# Mutating a nanobody against a bacterial PepSY domain-containing protein

The target is a bacterial PepSY domain-containing protein, and the binder is a 117-residue nanobody. All structures here are computed, and the effect of each mutation is inferred from those predictions rather than measured. Numbering runs sequentially along each chain, with no antibody scheme.

Target sequence: MKHAVAVLAALLLHPSISCADDAWRITTRGYGPIRAGMTPAEAARLMGTRLKTFEDRPMDAFCDDLSPEKGFEGVSLMVQNGRITRVVLSKPTARTLSGIQVGDSTARLKQVFGARLEIQPHKYDDDGFYYFVWEQGKRFGVKFEIGGNRVTEIYAGDESIRYVEGCS

Starting nanobody: QVQLQESGGGLVQPGGSLRLSCAASGFTFSDYDMRWYRQAPGEEREFVAFIWYDGSITNYADSVKGRFTISRDNGKNTLYLQMNSLKPEDTAVYFCVARFIGGRYSWGQGTQVTVSS

The predicted pose of the binder on its target:
Amino acid sequence: MKHAVAVLAALLLHPSISCADDAWRITTRGYGPIRAGMTPAEAARLMGTRLKTFEDRPMDAFCDDLSPEKGFEGVSLMVQNGRITRVVLSKPTARTLSGIQVGDSTARLKQVFGARLEIQPHKYDDDGFYYFVWEQGKRFGVKFEIGGNRVTEIYAGDESIRYVEGCS
Amino acid sequence: QVQLQESGGGLVQPGGSLRLSCAASGFTFSDYDMRWYRQAPGEEREFVAFIWYDGSITNYADSVKGRFTISRDNGKNTLYLQMNSLKPEDTAVYFCVARFIGGRYSWGQGTQVTVSS
């Protein structure tokens, strides 16, 4: 009886999410099997698609962003010195383990994380913010970019999630 | 190559209106959030407005709320800023900005708006 209730409660918290979608969740270390510290080649194999730069130009050796050629809409990987440092989602392609996705309200974000949120004003937007949830030691975390009281992007990975303007 | 070309700036009297346009090319315009920024001489660049890739969400700086309207036409790869009830403090160079995934910005050259009697 207690096990059946717990299973039912878990299903109510994840409506319309398949088992495959559960495997591709946003964590402090990355996105599904994609983790900060991996090479682009490892990530491409796990994603089943080629990873490409913006406009398919040669990748910068020091810092660049890669996107899947097929699938994973709104996903980008920052690569520094040959290693992935963060994953970024700009569309509601996936959820965090706690169920947050792009488009969710700031009220929901505060309800879910509460005092764990480190909140910083957005560099450019008067009503924008950066919300961080860090692992202890702040080596890895999730950043929620906020605009119009909605999550506009979700970043996951190492300290590179602090970067405001990417590799530029 | 990403190209952002602003137009529609000029000299206008206080209380007047202007409509800025930004023609975009070299990327899939409908995939990306767009923004307007402005910069007065000797000041840092200031956020004006943003619009989501599909137009469903907009936001404005407090100083322009109720007077300015951001919009986009994804069929024409064009971003707009309708500026009404202009004030001398709106005088600035206005920049069209494409925000790529992960916070990479591409900036237009800017268009001058001068509000003066």

In the starting model, CDR3 lies across the target's strands. Binder R99 forms salt bridges with target E145 and E153 and hydrogen-bonds to Y155. Binder I101 packs against target G74, V75, S76, V88 and S90, while the backbone of binder G102 hydrogen-bonds to target R86 and E153. Binder F100 and R104 rest on target F54, and binder Y105 on target Y124.

In CDR1, binder D31 and R35 pair with target K91 and D125, respectively. CDR2 touches target K91, V102 and R150, among others, and framework residues Y37 and F47 meet target Y124 and D125. Each trial is made from, and compared with, the best design so far, called the incumbent.

## 1. R35N+Y53N+G102S

The sequence containing R35N+Y53N+G102S is predicted to bind more loosely than the start, which remains the incumbent. The variant has no reliable pose, so only the old contacts are known. Neutral N35 cannot keep the salt bridge to target D125, N53 lacks the ring that lay on target K91, and S102 adds a side chain where the backbone met target R86 and E153. Any of these could be responsible.

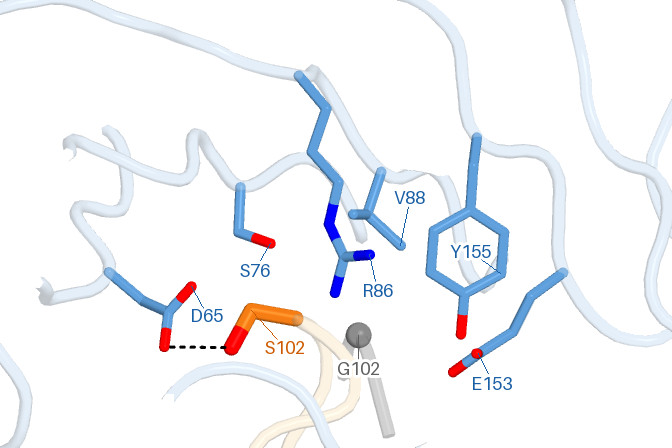
G102S near target R86, V88 and E153, with the old side chain in gray, the new one in orange and target residues in blue. Each close-up shows one of several predicted models, with close polar atoms joined by dashes; some don't hold up in repeat predictions, and the text doesn't count them.

## 2. D31Y+Y32N+R35L

CDR1 receives D31Y+Y32N+R35L. The predicted outcome for binding is a decline, and the incumbent stays. The model cannot place this variant with confidence. The mutations remove the charges that paired with target K91 and D125, plus a ring that only grazed target F54. Lost charge pairing is a plausible cause, though no mutation is isolated.

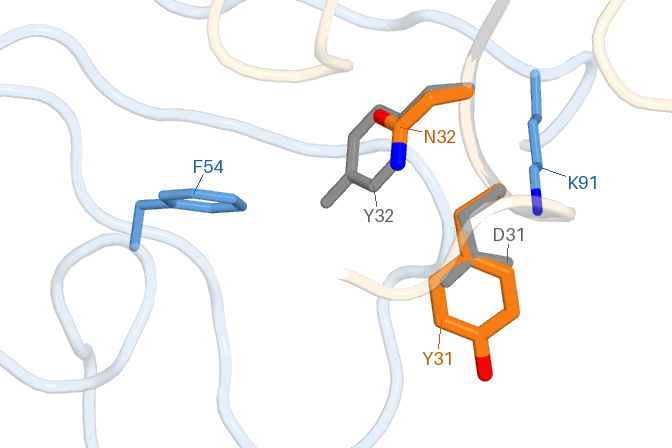
D31Y+Y32N near target F54 and K91, with the variant laid onto the earlier design's pose.

## 3. R104P

Introduced into CDR3, R104P is a predicted improvement for binding and is carried forward. The arginine packed on target F54, whereas the proline only brushes target E165, G166 and S168. The gains lie nearby: binder R99 now hydrogen-bonds to the backbone of target V164, and binder Y105 packs on target E165 and bonds to it through its own backbone. Binder F50 leaves target G147. Proline restricts backbone rotation, so it may hold CDR3 in a shape that suits this end of the target.

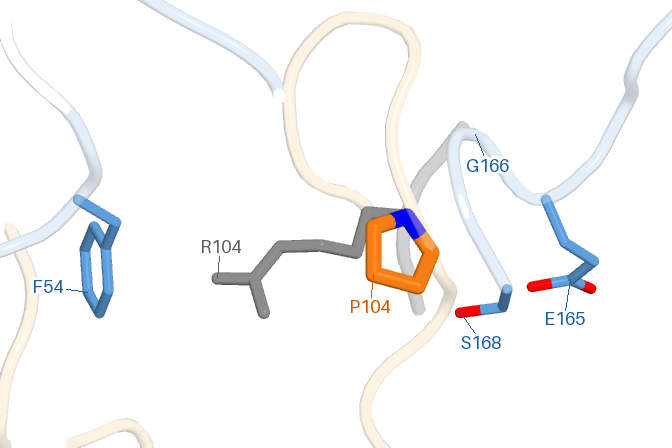
R104P with target F54, E165, G166 and S168.

## 4. G102P

Under G102P, the predicted affinity moves sharply downward, and the incumbent is kept. No dependable pose emerges. The glycine's backbone hydrogen-bonded to target R86 and E153. Proline has no amide hydrogen to donate and adds a rigid ring, either of which could prevent that close approach.

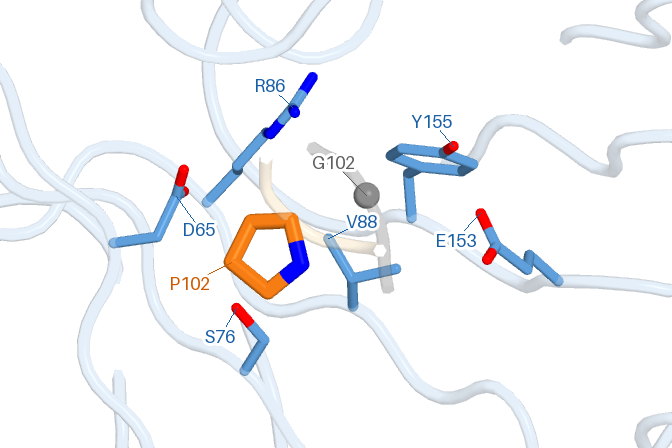
G102P near target R86, V88 and E153, with the variant laid onto the earlier design's pose.

## 5. I101H

With I101H, predicted binding deteriorates versus the incumbent, so the mutation is dropped. Isoleucine packed on target G74, S76, V88 and S90. Histidine instead hydrogen-bonds to S90 and, through its backbone, to S76. Binder Y105 gains a hydrogen bond to target E145 but stops packing on E165. The ring may be an awkward fit, with the new bonds failing to repay the lost packing.

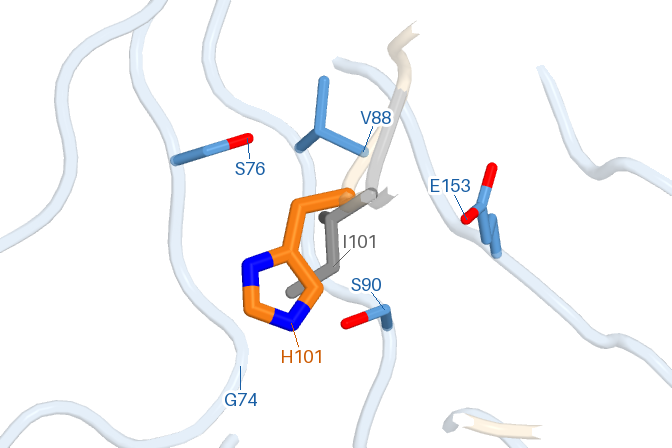
I101H among target G74, S76, V88 and S90.

## 6. G26T+R35T+G102N

The sequence containing G26T+R35T+G102N is predicted to bind far more loosely and is set aside. Its placement is uncertain. Binder G26 was only at the fringe of target F54 and E55, but R35 held the salt bridge to target D125, and G102 lay against target R86 and E153. The result echoes trial 1, which altered both 35 and 102, without separating their effects.

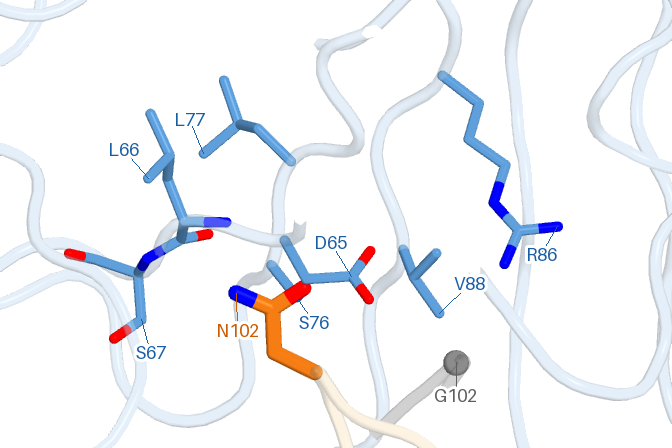
G102N near target D65, S76, R86 and V88, with the variant laid onto the earlier design's pose.

## 7. R99H

A single mutation, R99H, is made in CDR3. The computed outcome for binding is a decline, leaving the incumbent in place. Arginine bridged target E145 and E153 and hydrogen-bonded to Y155 and the V164 backbone. Histidine, shorter and mostly uncharged, makes only glancing contact with them. Binder R35 picks up a salt bridge to target E145, but this acidic patch apparently still needs reach and positive charge from position 99.

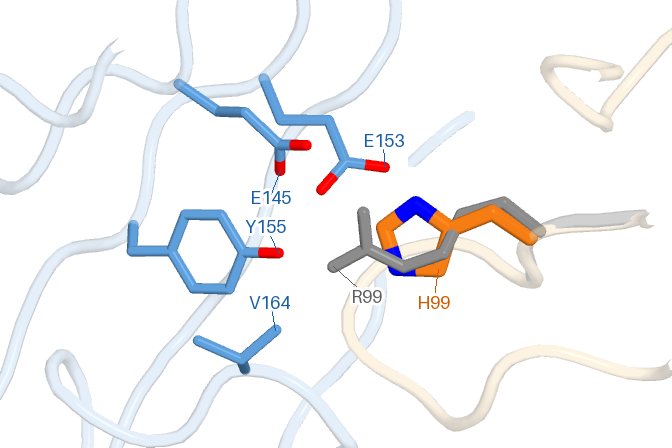
R99H facing target E145, E153, Y155 and V164.

## 8. Y53G

Introduced into CDR2, Y53G is roughly neutral for predicted binding and is not adopted. Although the tyrosine lay on target K91 at the start, neither it nor the glycine holds a steady contact in this comparison, which may be why the ring is dispensable. Elsewhere, binder R35 gains a salt bridge to target E153, binder W52 leaves target V102, and the framework acids facing target D126 and D127 change.

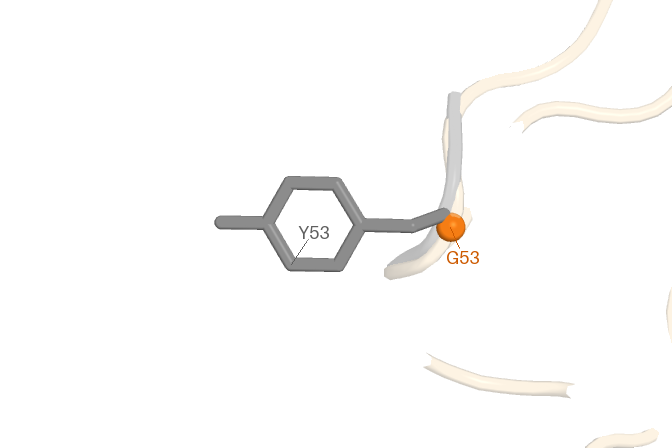
Y53G, with the old binder laid onto the new pose and no target residue close enough to be drawn.

## 9. G102A

Under G102A, the computed affinity falls steeply, so the incumbent stands. The variant has no trustworthy pose. Unlike proline, alanine keeps the amide hydrogen and adds only a methyl group. This suggests that bonding to target R86 and E153 leaves no room for a side chain, or requires backbone angles that glycine adopts most easily.

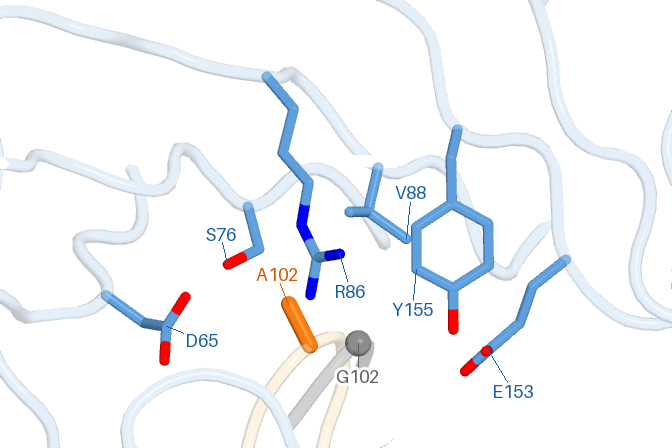
G102A near target S76, R86, V88 and E153.

## 10. I101A

With I101A, predicted binding improves greatly, and the variant becomes the incumbent. Alanine gives up the packing on target G74, S76 and S90, keeps that on V88, and forms backbone hydrogen bonds to S76 and E153. Binder F100 now reaches target G74, while binder Q1 and Y105 lose backbone bonds to target E55 and E165, respectively. Less bulk probably lets the loop settle closer to the strands, which also fits the histidine result.

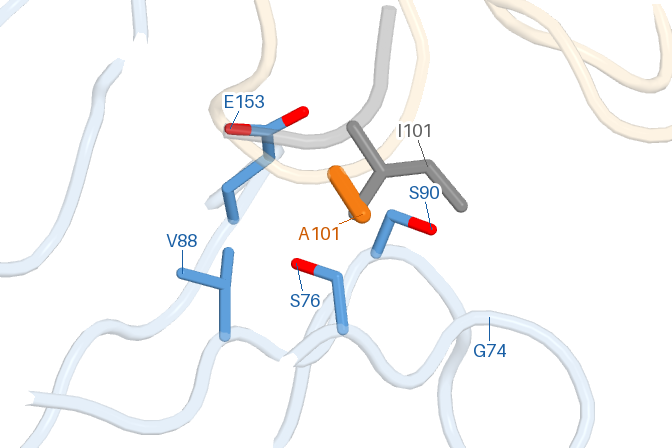
I101A among target G74, S76, V88, S90 and E153.

## 11. W52F+Y53W+F100R

The sequence containing W52F+Y53W+F100R is predicted to bind more tightly and takes over as the incumbent. Binder F52 keeps the packing on target V102 and T152 but not G103. Binder W53 lies on target K91, as the tyrosine does in this comparison, and adds a hydrogen bond to the S90 backbone. Binder R100 leaves target G74, still packs on F54 and forms a salt bridge with D65, combining a long hydrocarbon stem with a charged tip.

Binder Y37 also gains a bond to the backbone of target Y124. Binder A101 trades its backbone bonds for packing on target S90 and E153, and binder G102 loses its bond to E153. The credit belongs to the mutations as a set.

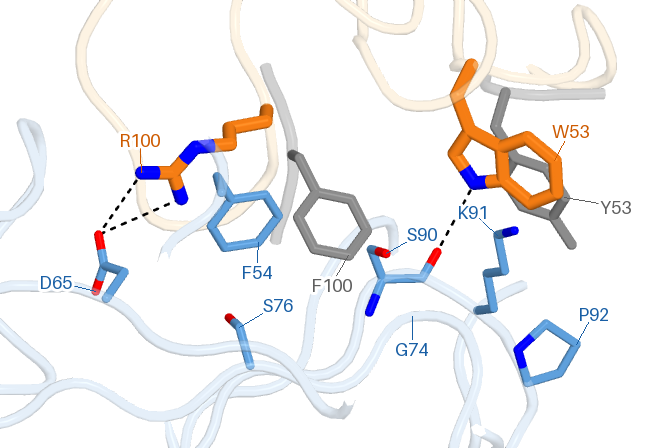
F100R and Y53W with target F54, D65, S90 and K91.

## 12. T58S+R100N+A101V

Next comes T58S+R100N+A101V. The predicted outcome for binding is a large decline, and the incumbent is retained. Binder residue 58 skims target G148 either way. Binder N100 has no steady contact, forfeiting target F54 and D65. Binder V101 packs on target G74, S76, V88 and S90, much as isoleucine did. The lost arginine and the return of a branched side chain are both plausible causes.

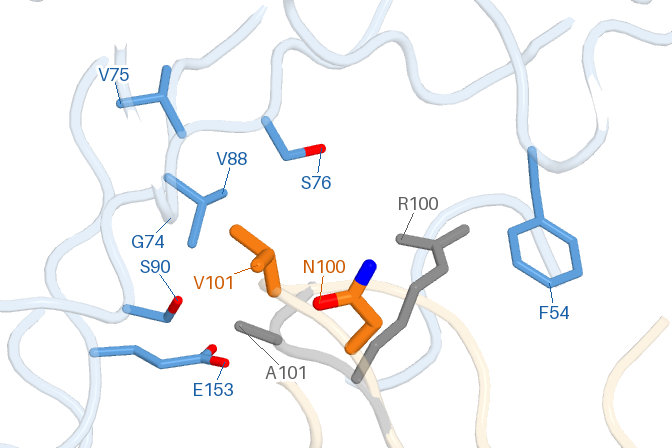
A101V and R100N near target F54, G74, S76, V88 and S90.

## 13. I57Y+G103Q+P104R

Introduced together, I57Y+G103Q+P104R are a major setback for predicted binding and are discarded. Locally, each adds contact. Binder Y57 stays on target R150 and hydrogen-bonds to N149. Binder Q103 packs on target D65, where glycine only skirted V164 to G166. Binder R104 packs on target E165 and bonds to it backbone to backbone.

However, binder R35, Y37 and F47 lose contacts along target Y124 to D126, hinting at a shifted pose. Undoing the proline from trial 3 may contribute, but is not isolated here.

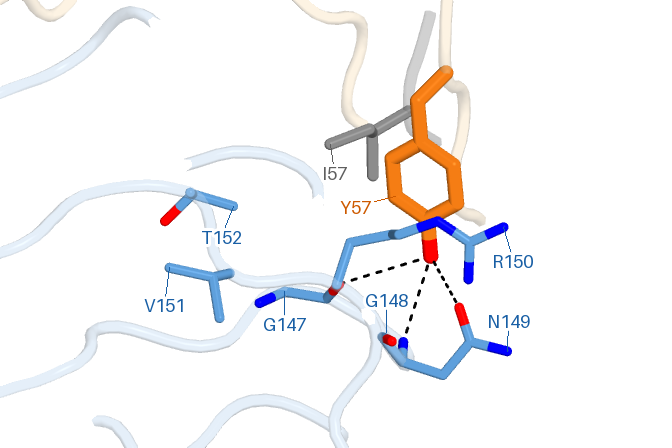
I57Y beside target G148, N149 and R150.

## 14. A101N

Under A101N, the predicted affinity scarcely moves, and the incumbent keeps its alanine. In place of alanine's packing on target S90 and E153, asparagine packs on F54, S76 and V88. It hydrogen-bonds to target S76, S90 and the G74 and V88 backbones, and its own backbone bonds to E153. Meanwhile, binder R99 loses its salt bridge to target E153, and binder R100 its bridge to D65. A compact polar residue seems to fit, with gains and losses roughly cancelling.

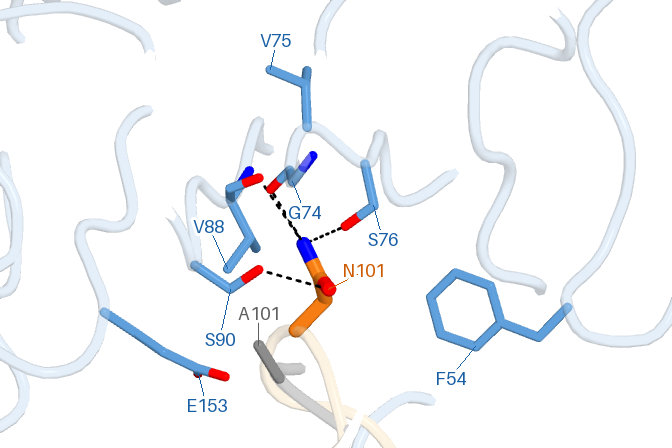
A101N among target G74, S76, V88, S90 and E153.

## 15. G102T

With G102T, predicted binding deteriorates severely, and the incumbent is unchanged. Threonine packs on target V88, but glycine's backbone bonds, by now to target R86 and Y155, disappear. Binder R99 loses its links to target E153 and Y155, and binder R100 stops packing on target D65. A side chain here appears to displace the loop, consistent with every other replacement of this glycine.

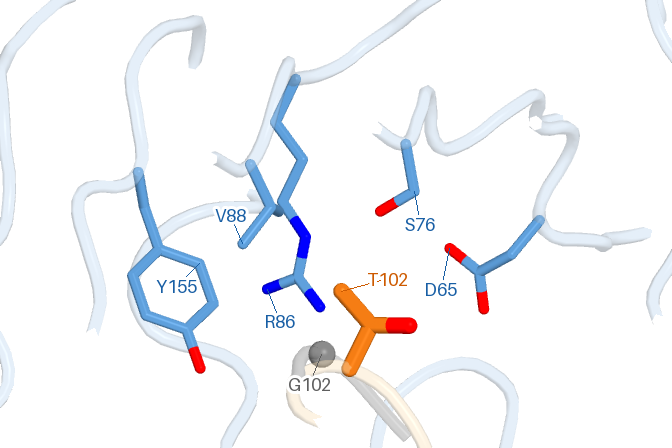
G102T near target R86, V88 and Y155.

## 16. Y105R

The sequence containing Y105R is predicted to bind much more loosely and is not kept. Arginine preserves the packing on target Y124 and the backbone bond to E165, and exchanges packing on E165 for a salt bridge. Yet binder Y37 and R99 lose their hydrogen bonds to the backbones of target Y124 and V164, respectively. The flat ring may brace this region in a way a flexible side chain cannot.

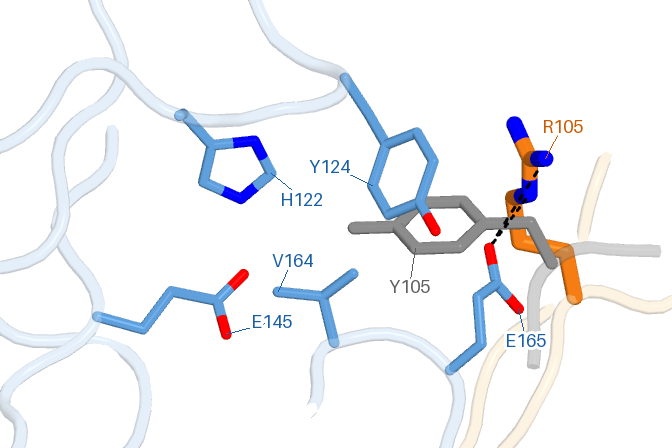
Y105R near target H122, Y124, V164 and E165.

## The best design and what the target favors

The best design comes from trial 11 and carries W52F+Y53W+F100R+I101A+R104P. It is predicted to bind far better than the start, with a confidently modelled interface.

Final nanobody: QVQLQESGGGLVQPGGSLRLSCAASGFTFSDYDMRWYRQAPGEEREFVAFIFWDGSITNYADSVKGRFTISRDNGKNTLYLQMNSLKPEDTAVYFCVARRAGGPYSWGQGTQVTVSS

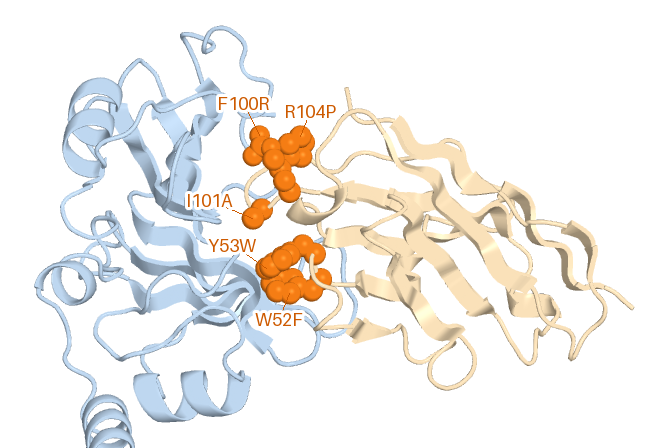
The whole final complex, with the target in pale blue, the binder in pale orange and side chains that differ from the start as orange spheres.

The predictions favor a CDR3 that lies close against the target's strands. They prefer arginine at binder 99 for target E145, E153 and Y155, a compact alanine or asparagine at 101, and glycine at 102 beside target R86. Proline at 104 appears to shape the loop, and tyrosine at 105 suits target Y124 and E165.

The evidence is less direct for binder R100 against target F54 and D65, F52 against target V102 and T152, and W53 against target S90 and K91, since these arrive together. Binder R35, paired with target D125 and flanked by Y37 and F47, also looks worth keeping, though it is never mutated alone.

The predictions argue against a side chain at binder 102, bulk at 101, histidine at 99 and arginine at 105. They also discourage adding a local hydrogen bond or salt bridge at the cost of the neighboring contacts that seat CDR3 and hold the target's Y124 to D126 loop.